# Changes to a minibinder against Hymenobacter MreB

The target is the rod shape-determining protein MreB from Hymenobacter.

Target sequence: MLDLFASSNLYVKIYPDEMEVTYLKDNLTIRRQASQKFSSDRMLIADFHAAEEHLKSIIKELPTRWRSHTMLIQHMVDLGGGLYEVEKRALRDISDHVGAKRVFIVPHTDELSTEEAVHKLAMGLKGGAFMPPDLVT

Starting binder: SEELADKMLAYMNKIFQQAEDFKKANGGNVSEKELYDFLVDGHKEMRKTLQIDMDEDVFLQAVRKAIARMISEVLND

Predicted structure:
């Protein structure tokens, strides 16, 4: 039963006014600049609604649109002091509003290969002692 | 299986388009209840057409979140 509706695993990278979403199973990537700006000089996510609508627009183009999504989401701007709680909350809330079942945050800017992202998600979903040290929920 | 999941996703896209057409045929005004009943009927037909070996009530519970998202997207169009 769950296999018919198994969650689709997405790797979401957030750039200033731009998002890149990879459907990991098929290594299918859509990268798109936002028509409505969502970033500012101080915050990657300054316009919460604009960021949500942009992510939704990309997900609507994926072949797995109607599946639940598990998201590995990455904040691609280095804040110098690491990712603050307000940024983590914004990423989590955006993901929840677009319908993610599970959300894992990558708090650094080092891009992951498809294989690395698949592995981190698998370990994050197991949780506990398997939780990768560089993932935040 | 993956082949069945792909057929279901394709059929669900068809159901969504039919719901959009249903709203359009009603002058752009449909209630959430009317959409729900329409979408439930469509998913029942998908279960039959694809010969999904699952109890109907269990199947409808399994797709309930997809139906909720379809309602939200149709009403926000």
């Amino acid at each position: 039963m769950l296999d018919l509706f198994a969650s689709s695993n997405l790797y979401v990278k957030i750039y200033p006014d731009e998002m890149e979403v990879t459907y990991l199973k098929d290594n299918l990537t859509i990268r798109r600049q936002a028509s409505q700006k969502f970033s500012s000089d101080r915050m990657l996510i300054a316009d919460f609604h604009a960021a949500e609508e942009h992510l939704k627009s990309i997900i609507k183009e994926l072949p797995t649109r109607w599946r639940s999504h598990t998201m590995l989401i990455q904040h691609m701007v280095d804040l110098g002091g690491g990712l603050y709680e307000v940024e983590k909350r914004a990423l989590r809330d955006i993901s929840d509003h677009v319908g993610a079942k599970r959300v894992f945050i990558v708090p650094h800017t080092d891009e992951l290969s498809t294989e690395e992202a698949v592995h981190k998600l698998a370990m994050g979903l197991k949780g506990g002692a398997f939780m990768p040290p560089d993932l935040v929920t | 299986s993956e082949e069945l999941a792909d057929k279901m996703l394709a059929y669900m896209n068809k159901i969504f388009q039919q719901a959009e057409d249903f709203k359009k045929a009603n002058g752009g005004n449909v209630s959430e209840k009317e959409l729900y009943d329409f979408l439930v009927d469509g998913h029942k037909e998908m279960r039959k057409t694809l010969q999904i070996d699952m109890d109907e009530d269990v199947f409808l519970q399994a797709v309930r979140k997809a139906i909720a998202r379809m309602i939200s997207e149709v009403l926000n169009d």

All structures and binding outcomes here are computed predictions, not measurements.

## Trial 1: Glutamate in place of Ala5

Glutamate in place of Ala5, in the binder's first helix, is predicted to impair binding. The alanine only grazes target Leu4 and Arg67. The variant cannot be placed reliably on the target, so its contacts offer no explanation, and the starting design remains the running best.

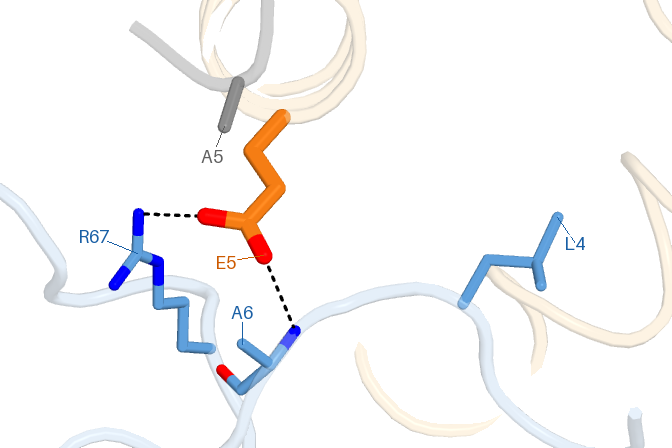
Glutamate (orange) in place of Ala5 (gray), with target Leu4, Ala6 and Arg67 in blue. In every panel, a dashed line is a polar contact in that particular model; some don't hold up in repeat predictions, and the text doesn't count them.

## Trial 2: Valine in place of Met54

Valine in place of Met54, in a binder loop, leaves predicted binding about the same. Either side chain just brushes target Met1, so shortening it seems to sacrifice little. The change is not kept.

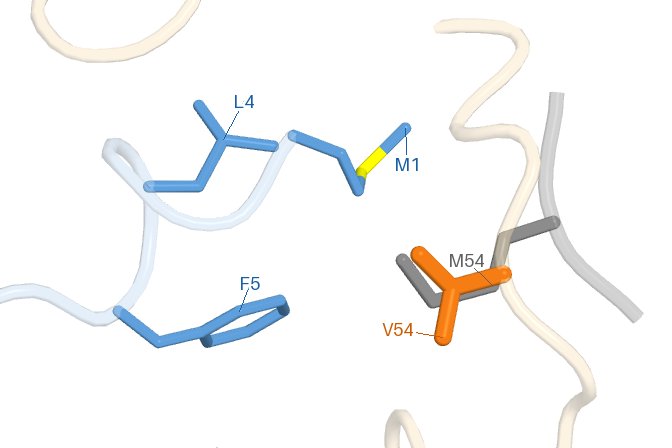
Valine in place of Met54, with target Met1, Leu4 and Phe5.

## Trial 3: Phenylalanine in place of Met70

With phenylalanine in place of Met70, in the binder's third helix, predicted binding is greatly impaired. Methionine lies against target Trp66, whereas the variant has no dependable bound arrangement. A rigid ring may not fit where a flexible chain does, though no contacts confirm this. Met70 stays.

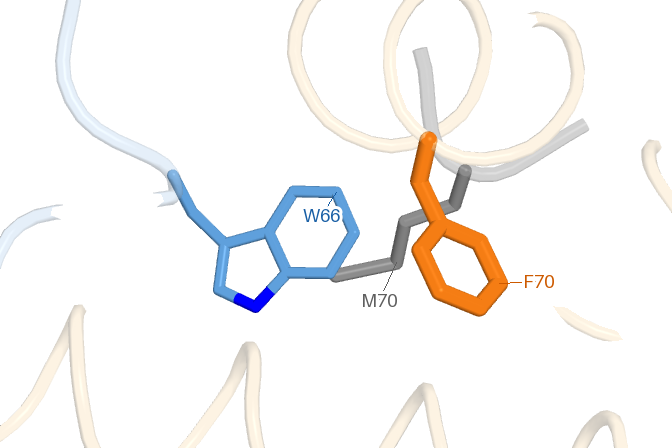
Phenylalanine in place of Met70, overlaid on the earlier design's pose, with target Trp66.

## Trial 4: Lysine in place of Arg69

Lysine in place of Arg69, also in the third helix, is predicted to improve binding. The arginine rests on target Trp66 and hydrogen bonds to the backbone of target Trp66 and Arg67. Lysine keeps the packing but bonds to the backbone of target Arg65 and Arg67, and binder Ala66 now meets the tryptophan too. The smaller charged tip may let this target loop settle more snugly against the helix. This becomes the running best.

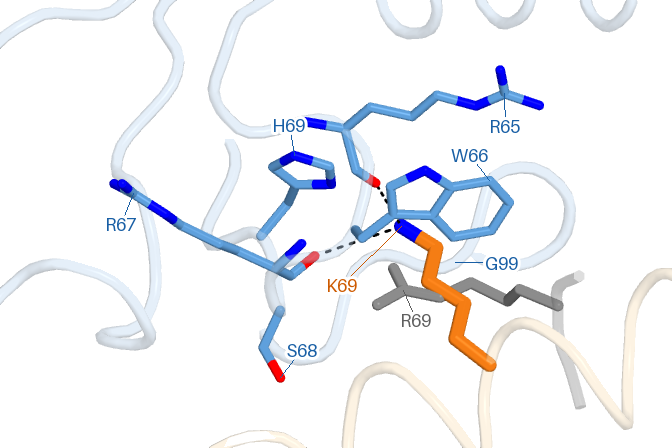
Lysine in place of Arg69, with target residues including Arg65, Trp66 and Arg67.

## Trial 5: Glycine in place of Ala5

Putting glycine in place of Ala5 is expected to impair binding. Alanine's faint contact with target Leu4 gives way to a hydrogen bond from the glycine backbone to target Arg67. The binder shifts, gaining salt bridges from its Glu2 to target Lys25 and its Asp6 to target Arg67.

However, binder Met8 leaves target Leu4, binder Ala66 leaves target Trp66, and binder Lys69 loses its bond to the target Arg65 backbone. These losses, perhaps with glycine's low helix propensity, appear to outweigh the gains. Ala5 stays.

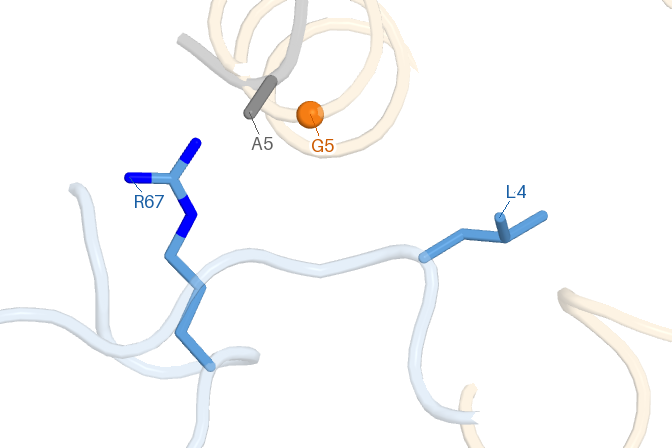
Glycine in place of Ala5, with the old binder overlaid on the new pose beside target Leu4 and Arg67.

## Trial 6: Aspartate in place of Leu9

Aspartate in place of Leu9, in the first helix, improves predicted binding. Leucine sits against target Pro63; aspartate also reaches target Thr64 and Arg67, forming a salt bridge with the latter. As the binder repositions, its Asn13 gains a hydrogen bond to the target Pro63 backbone, while its Met8, Val63 and Ala66 lose their packing against target Leu4, Phe5 and Trp66, respectively. Pairing a carboxylate with the arginine plausibly repays that cost. Asp9 joins Lys69 in the running best.

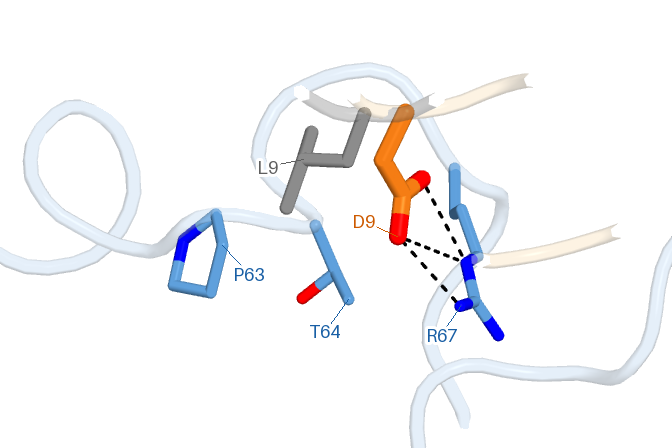
Aspartate in place of Leu9, with the old binder overlaid on the new pose beside target Pro63, Thr64 and Arg67.

## Trial 7: Isoleucine in place of Val58, tryptophan in place of Ala62

Together, isoleucine in place of Val58 and tryptophan in place of Ala62 are predicted to impair binding severely. Both sit in the third helix. Valine skims target Leu4, while isoleucine finds no consistent partner. Alanine nestles against target Leu4 and Phe5, while tryptophan lies on target Leu2 and Leu4. The indole may be too bulky here, but neither change is tested alone. Both are dropped.

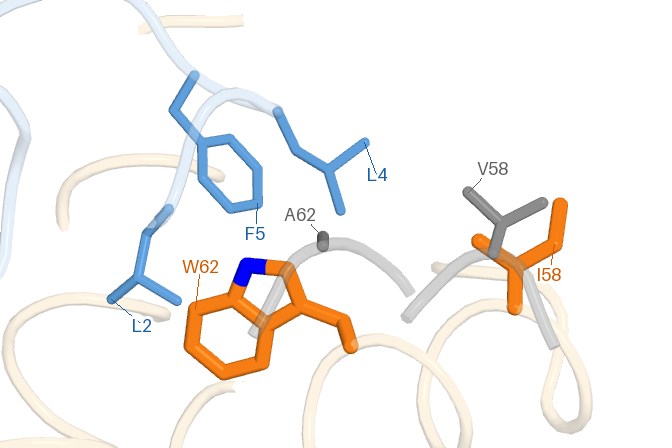
Tryptophan in place of Ala62 and isoleucine in place of Val58, with target Leu2, Leu4 and Phe5.

## Trial 8: Leucine in place of Phe16

Leucine in place of Phe16, in the first helix, impairs modelled binding. The phenyl ring covers target Arg65 and Trp66, whereas leucine reaches only the tryptophan. A broad, flat face probably suits this spot better, and a new salt bridge from binder Glu2 to target Arg67 does not compensate. Phe16 is retained.

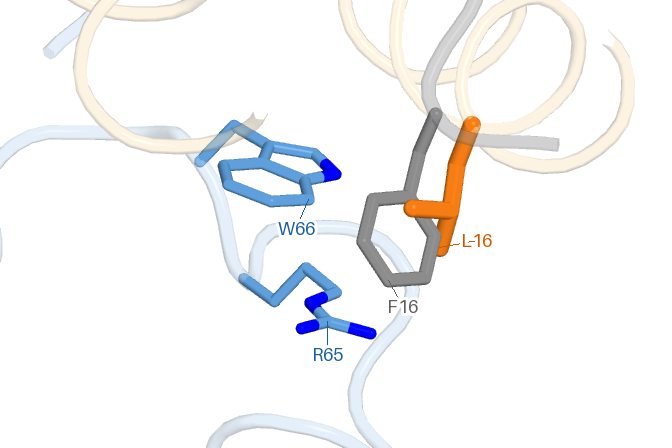
Leucine in place of Phe16, with target Arg65 and Trp66.

## Trial 9: Glutamate in place of Ala5, alanine in place of Ile71

Combining glutamate in place of Ala5 with alanine in place of Ile71 makes little difference to predicted binding. Binder Ala5 grazes target Arg67, and glutamate adds only glancing contacts with target Asp3, Leu4 and Lys25. Position 71, in the third helix, has no lasting target contact either way.

The binder shifts so that its own Leu4 meets target Leu4 and its Met8 meets target Leu4 and Trp66. In exchange, its Asp9 leaves target Thr64, and target Trp66 loses the hydrogen bond from binder Asn13 and packing from binder Met70. The trade seems even, and neither change is kept. Glutamate's milder showing than in trial 1 could reflect the accompanying alanine or the changes adopted since.

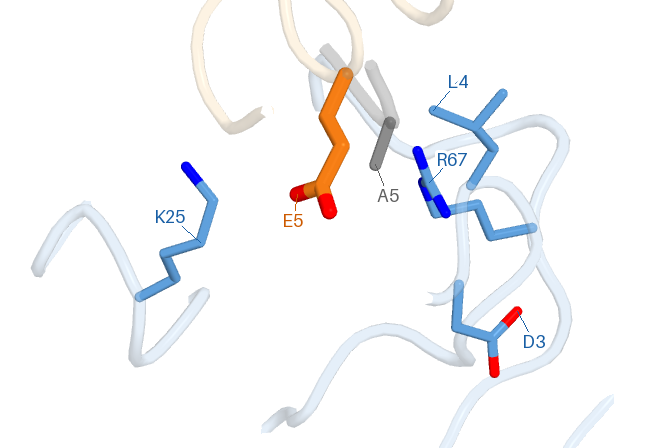
Glutamate in place of Ala5, with target Asp3, Leu4, Lys25 and Arg67.

## Trial 10: Glutamine in place of Asp9, tyrosine in place of Phe16

Glutamine in place of Asp9 and tyrosine in place of Phe16 are jointly predicted to impair binding by a large margin. Glutamine contacts target Thr64 and Trp66 and bonds to the backbone of target Arg65 and Trp66, but lacks the salt bridge to target Arg67. Tyrosine keeps target Trp66 and loses Arg65.

Binder Asn13 also loses its bond to the target Pro63 backbone, and binder Glu73 comes off target Trp66, although binder Glu2 pairs with target Arg67 and binder Met54 meets target Leu4. The missing charge at position 9 is a plausible cause, but the tyrosine may contribute. Both changes are discarded.

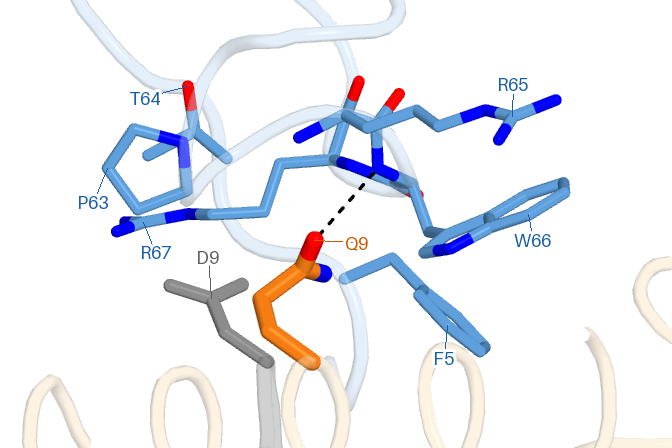
Glutamine in place of Asp9, with target Phe5 and Pro63 through Arg67.

## Trial 11: Alanine in place of Glu73

Alanine in place of Glu73, in the third helix, is predicted to impair binding. Both residues touch target Trp66, and binder Lys69 gains packing there, but only glutamate forms a salt bridge with target Arg65. That points to the charge as the useful feature, and Glu73 stays.

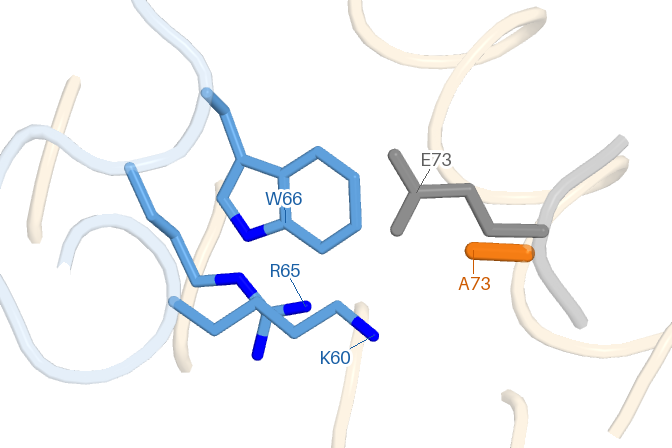
Alanine in place of Glu73, with target Lys60, Arg65 and Trp66.

## Trial 12: Serine in place of Asp9

With serine in place of Asp9, computed binding is impaired. Close contacts with target Pro63, Thr64 and Arg67 fade to light touches, and the salt bridge disappears. Binder Glu2 picks up target Arg67 without rescuing the result, suggesting that the placement of the acid matters. Asp9 remains.

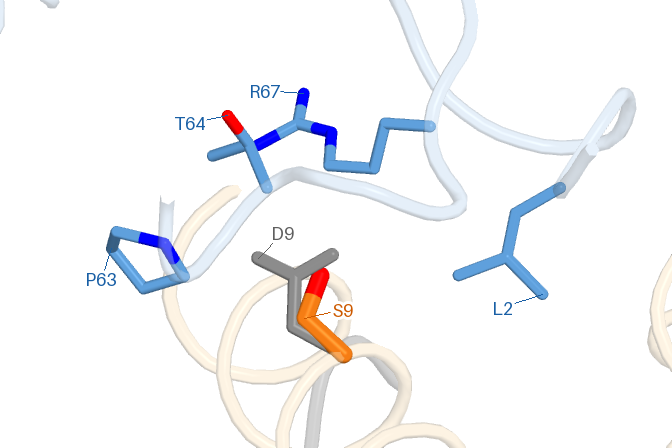
Serine in place of Asp9, with target Leu2, Pro63, Thr64 and Arg67.

## Trial 13: Arginine in place of Met54, glutamine in place of Ala66

Arginine in place of Met54, along with glutamine in place of Ala66, is predicted to improve binding. In the binder loop, methionine has no regular partner, while arginine leans on target Leu4. In the third helix, alanine scarcely reaches target Trp66, while glutamine packs against it and hydrogen bonds to its backbone. Binder Met8 and Phe59 also gain packing against target Leu4, and binder Met12 against target Phe5.

Both target patches thus seem better engaged, though the credit cannot be divided between the changes. The pair enters the running best.

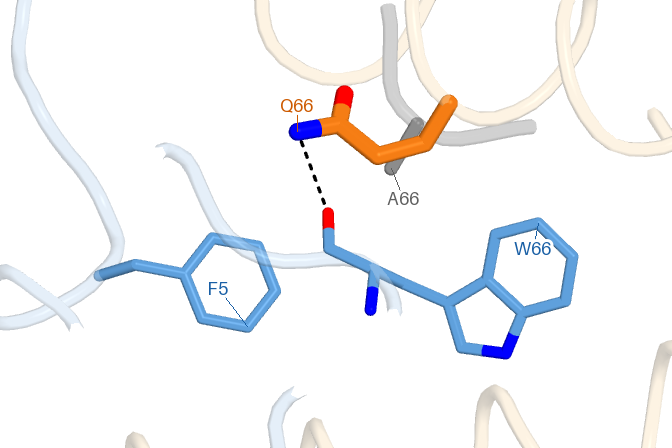
Glutamine in place of Ala66, with target Phe5 and Trp66.

## Trial 14: Tryptophan in place of Met8

Tryptophan in place of Met8, in the first helix, is expected to impair binding. Methionine spans target Leu4 and Phe5; tryptophan lies against target Phe5 and Arg67 instead. Binder Asp6 loses its salt bridge to that arginine, and binder Met12 loses target Phe5, so the large ring probably crowds its neighbours. Met8 is kept.

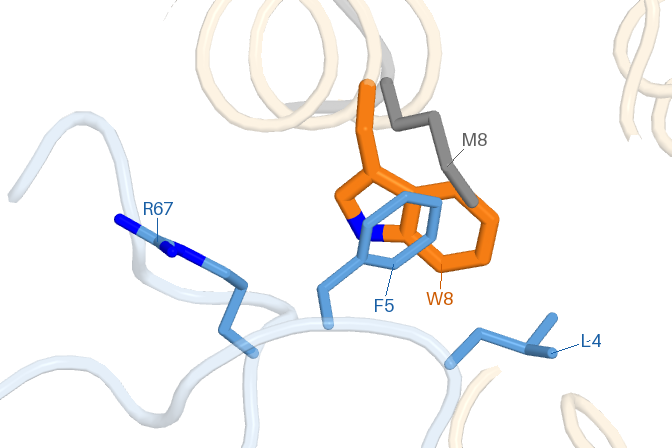
Tryptophan in place of Met8, with target Leu4, Phe5 and Arg67.

## Trial 15: Leucine in place of Arg54

Leucine in place of Arg54 leaves modelled binding essentially unchanged. It preserves the contact with target Leu4 and adds one with target Leu2. This suggests that arginine offers mainly a hydrocarbon surface here and that its charge is dispensable. The running best keeps Arg54.

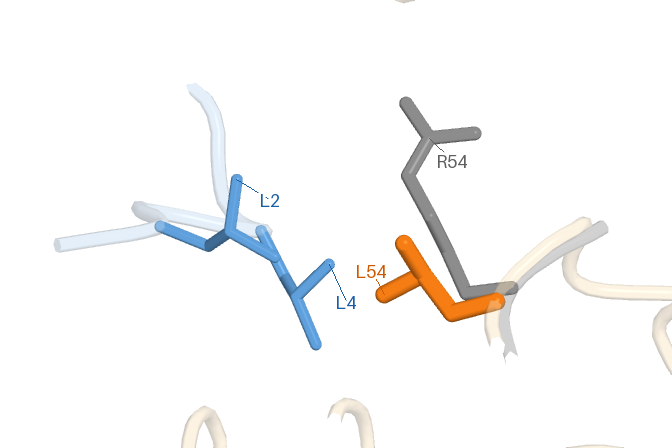
Leucine in place of Arg54, with target Leu2 and Leu4.

## Trial 16: Glutamate in place of Asp6, threonine in place of Met12

Glutamate in place of Asp6 plus threonine in place of Met12, both in the first helix, sharply impairs predicted binding. The aspartate forms salt bridges with target Lys25 and Arg67, and the methionine contacts target Phe5 and Trp66. The variant yields no trustworthy pose to inspect. Short, branched threonine may fail to span those rings, but either change could be responsible, and neither is adopted.

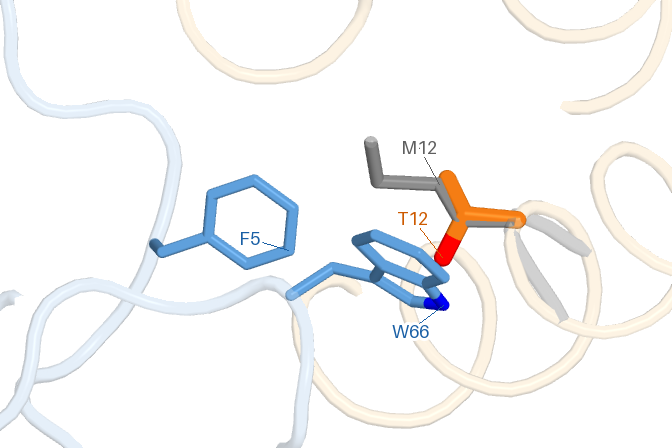
Threonine in place of Met12, overlaid on the earlier design's pose, with target Phe5 and Trp66.

## What this target wants from a binder

The overall best design comes from trial 13. It carries Asp9, Arg54, Gln66 and Lys69, has a confidently modelled interface, and is predicted to bind far better than the starting design.

Final binder: SEELADKMDAYMNKIFQQAEDFKKANGGNVSEKELYDFLVDGHKEMRKTLQIDRDEDVFLQAVRKQIAKMISEVLND

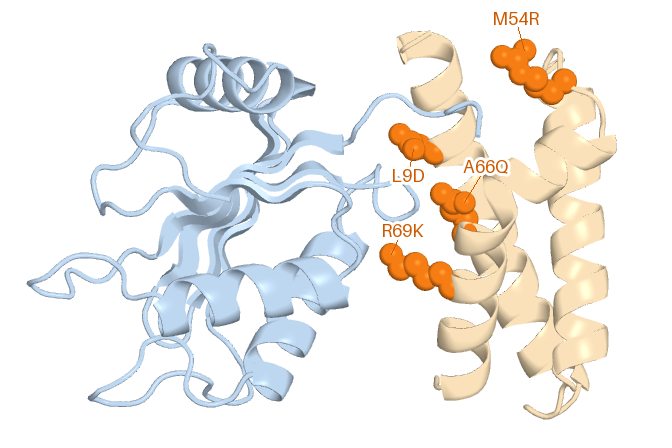
The whole final complex, with the target pale blue, the binder pale orange and side chains that differ from the start as orange spheres.

The predictions favor a binder that surrounds target Trp66 and complements the arginines flanking it. Packing comes from binder Met12, an aromatic ring at 16 and a flexible methionine at 70, with hydrogen bonds from binder Asn13, Gln66 and Lys69, where lysine is preferred to arginine. Acidic side chains are favored at binder position 9, facing target Arg67, and at 73, facing target Arg65, while binder Asp6 links target Lys25 and Arg67.

At target Leu4 and Phe5, the models favor nonpolar contact from binder Met8, Met12 and Phe59, with arginine or leucine serving about equally at 54. They disfavor glycine at binder position 5, tryptophan at 8, serine at 9, leucine at 16, phenylalanine at 70 and alanine at 73. Glutamate at 5 shows no benefit, and the binder pairs Ile58 with Trp62, Gln9 with Tyr16, and Glu6 with Thr12 are all predicted to be very costly.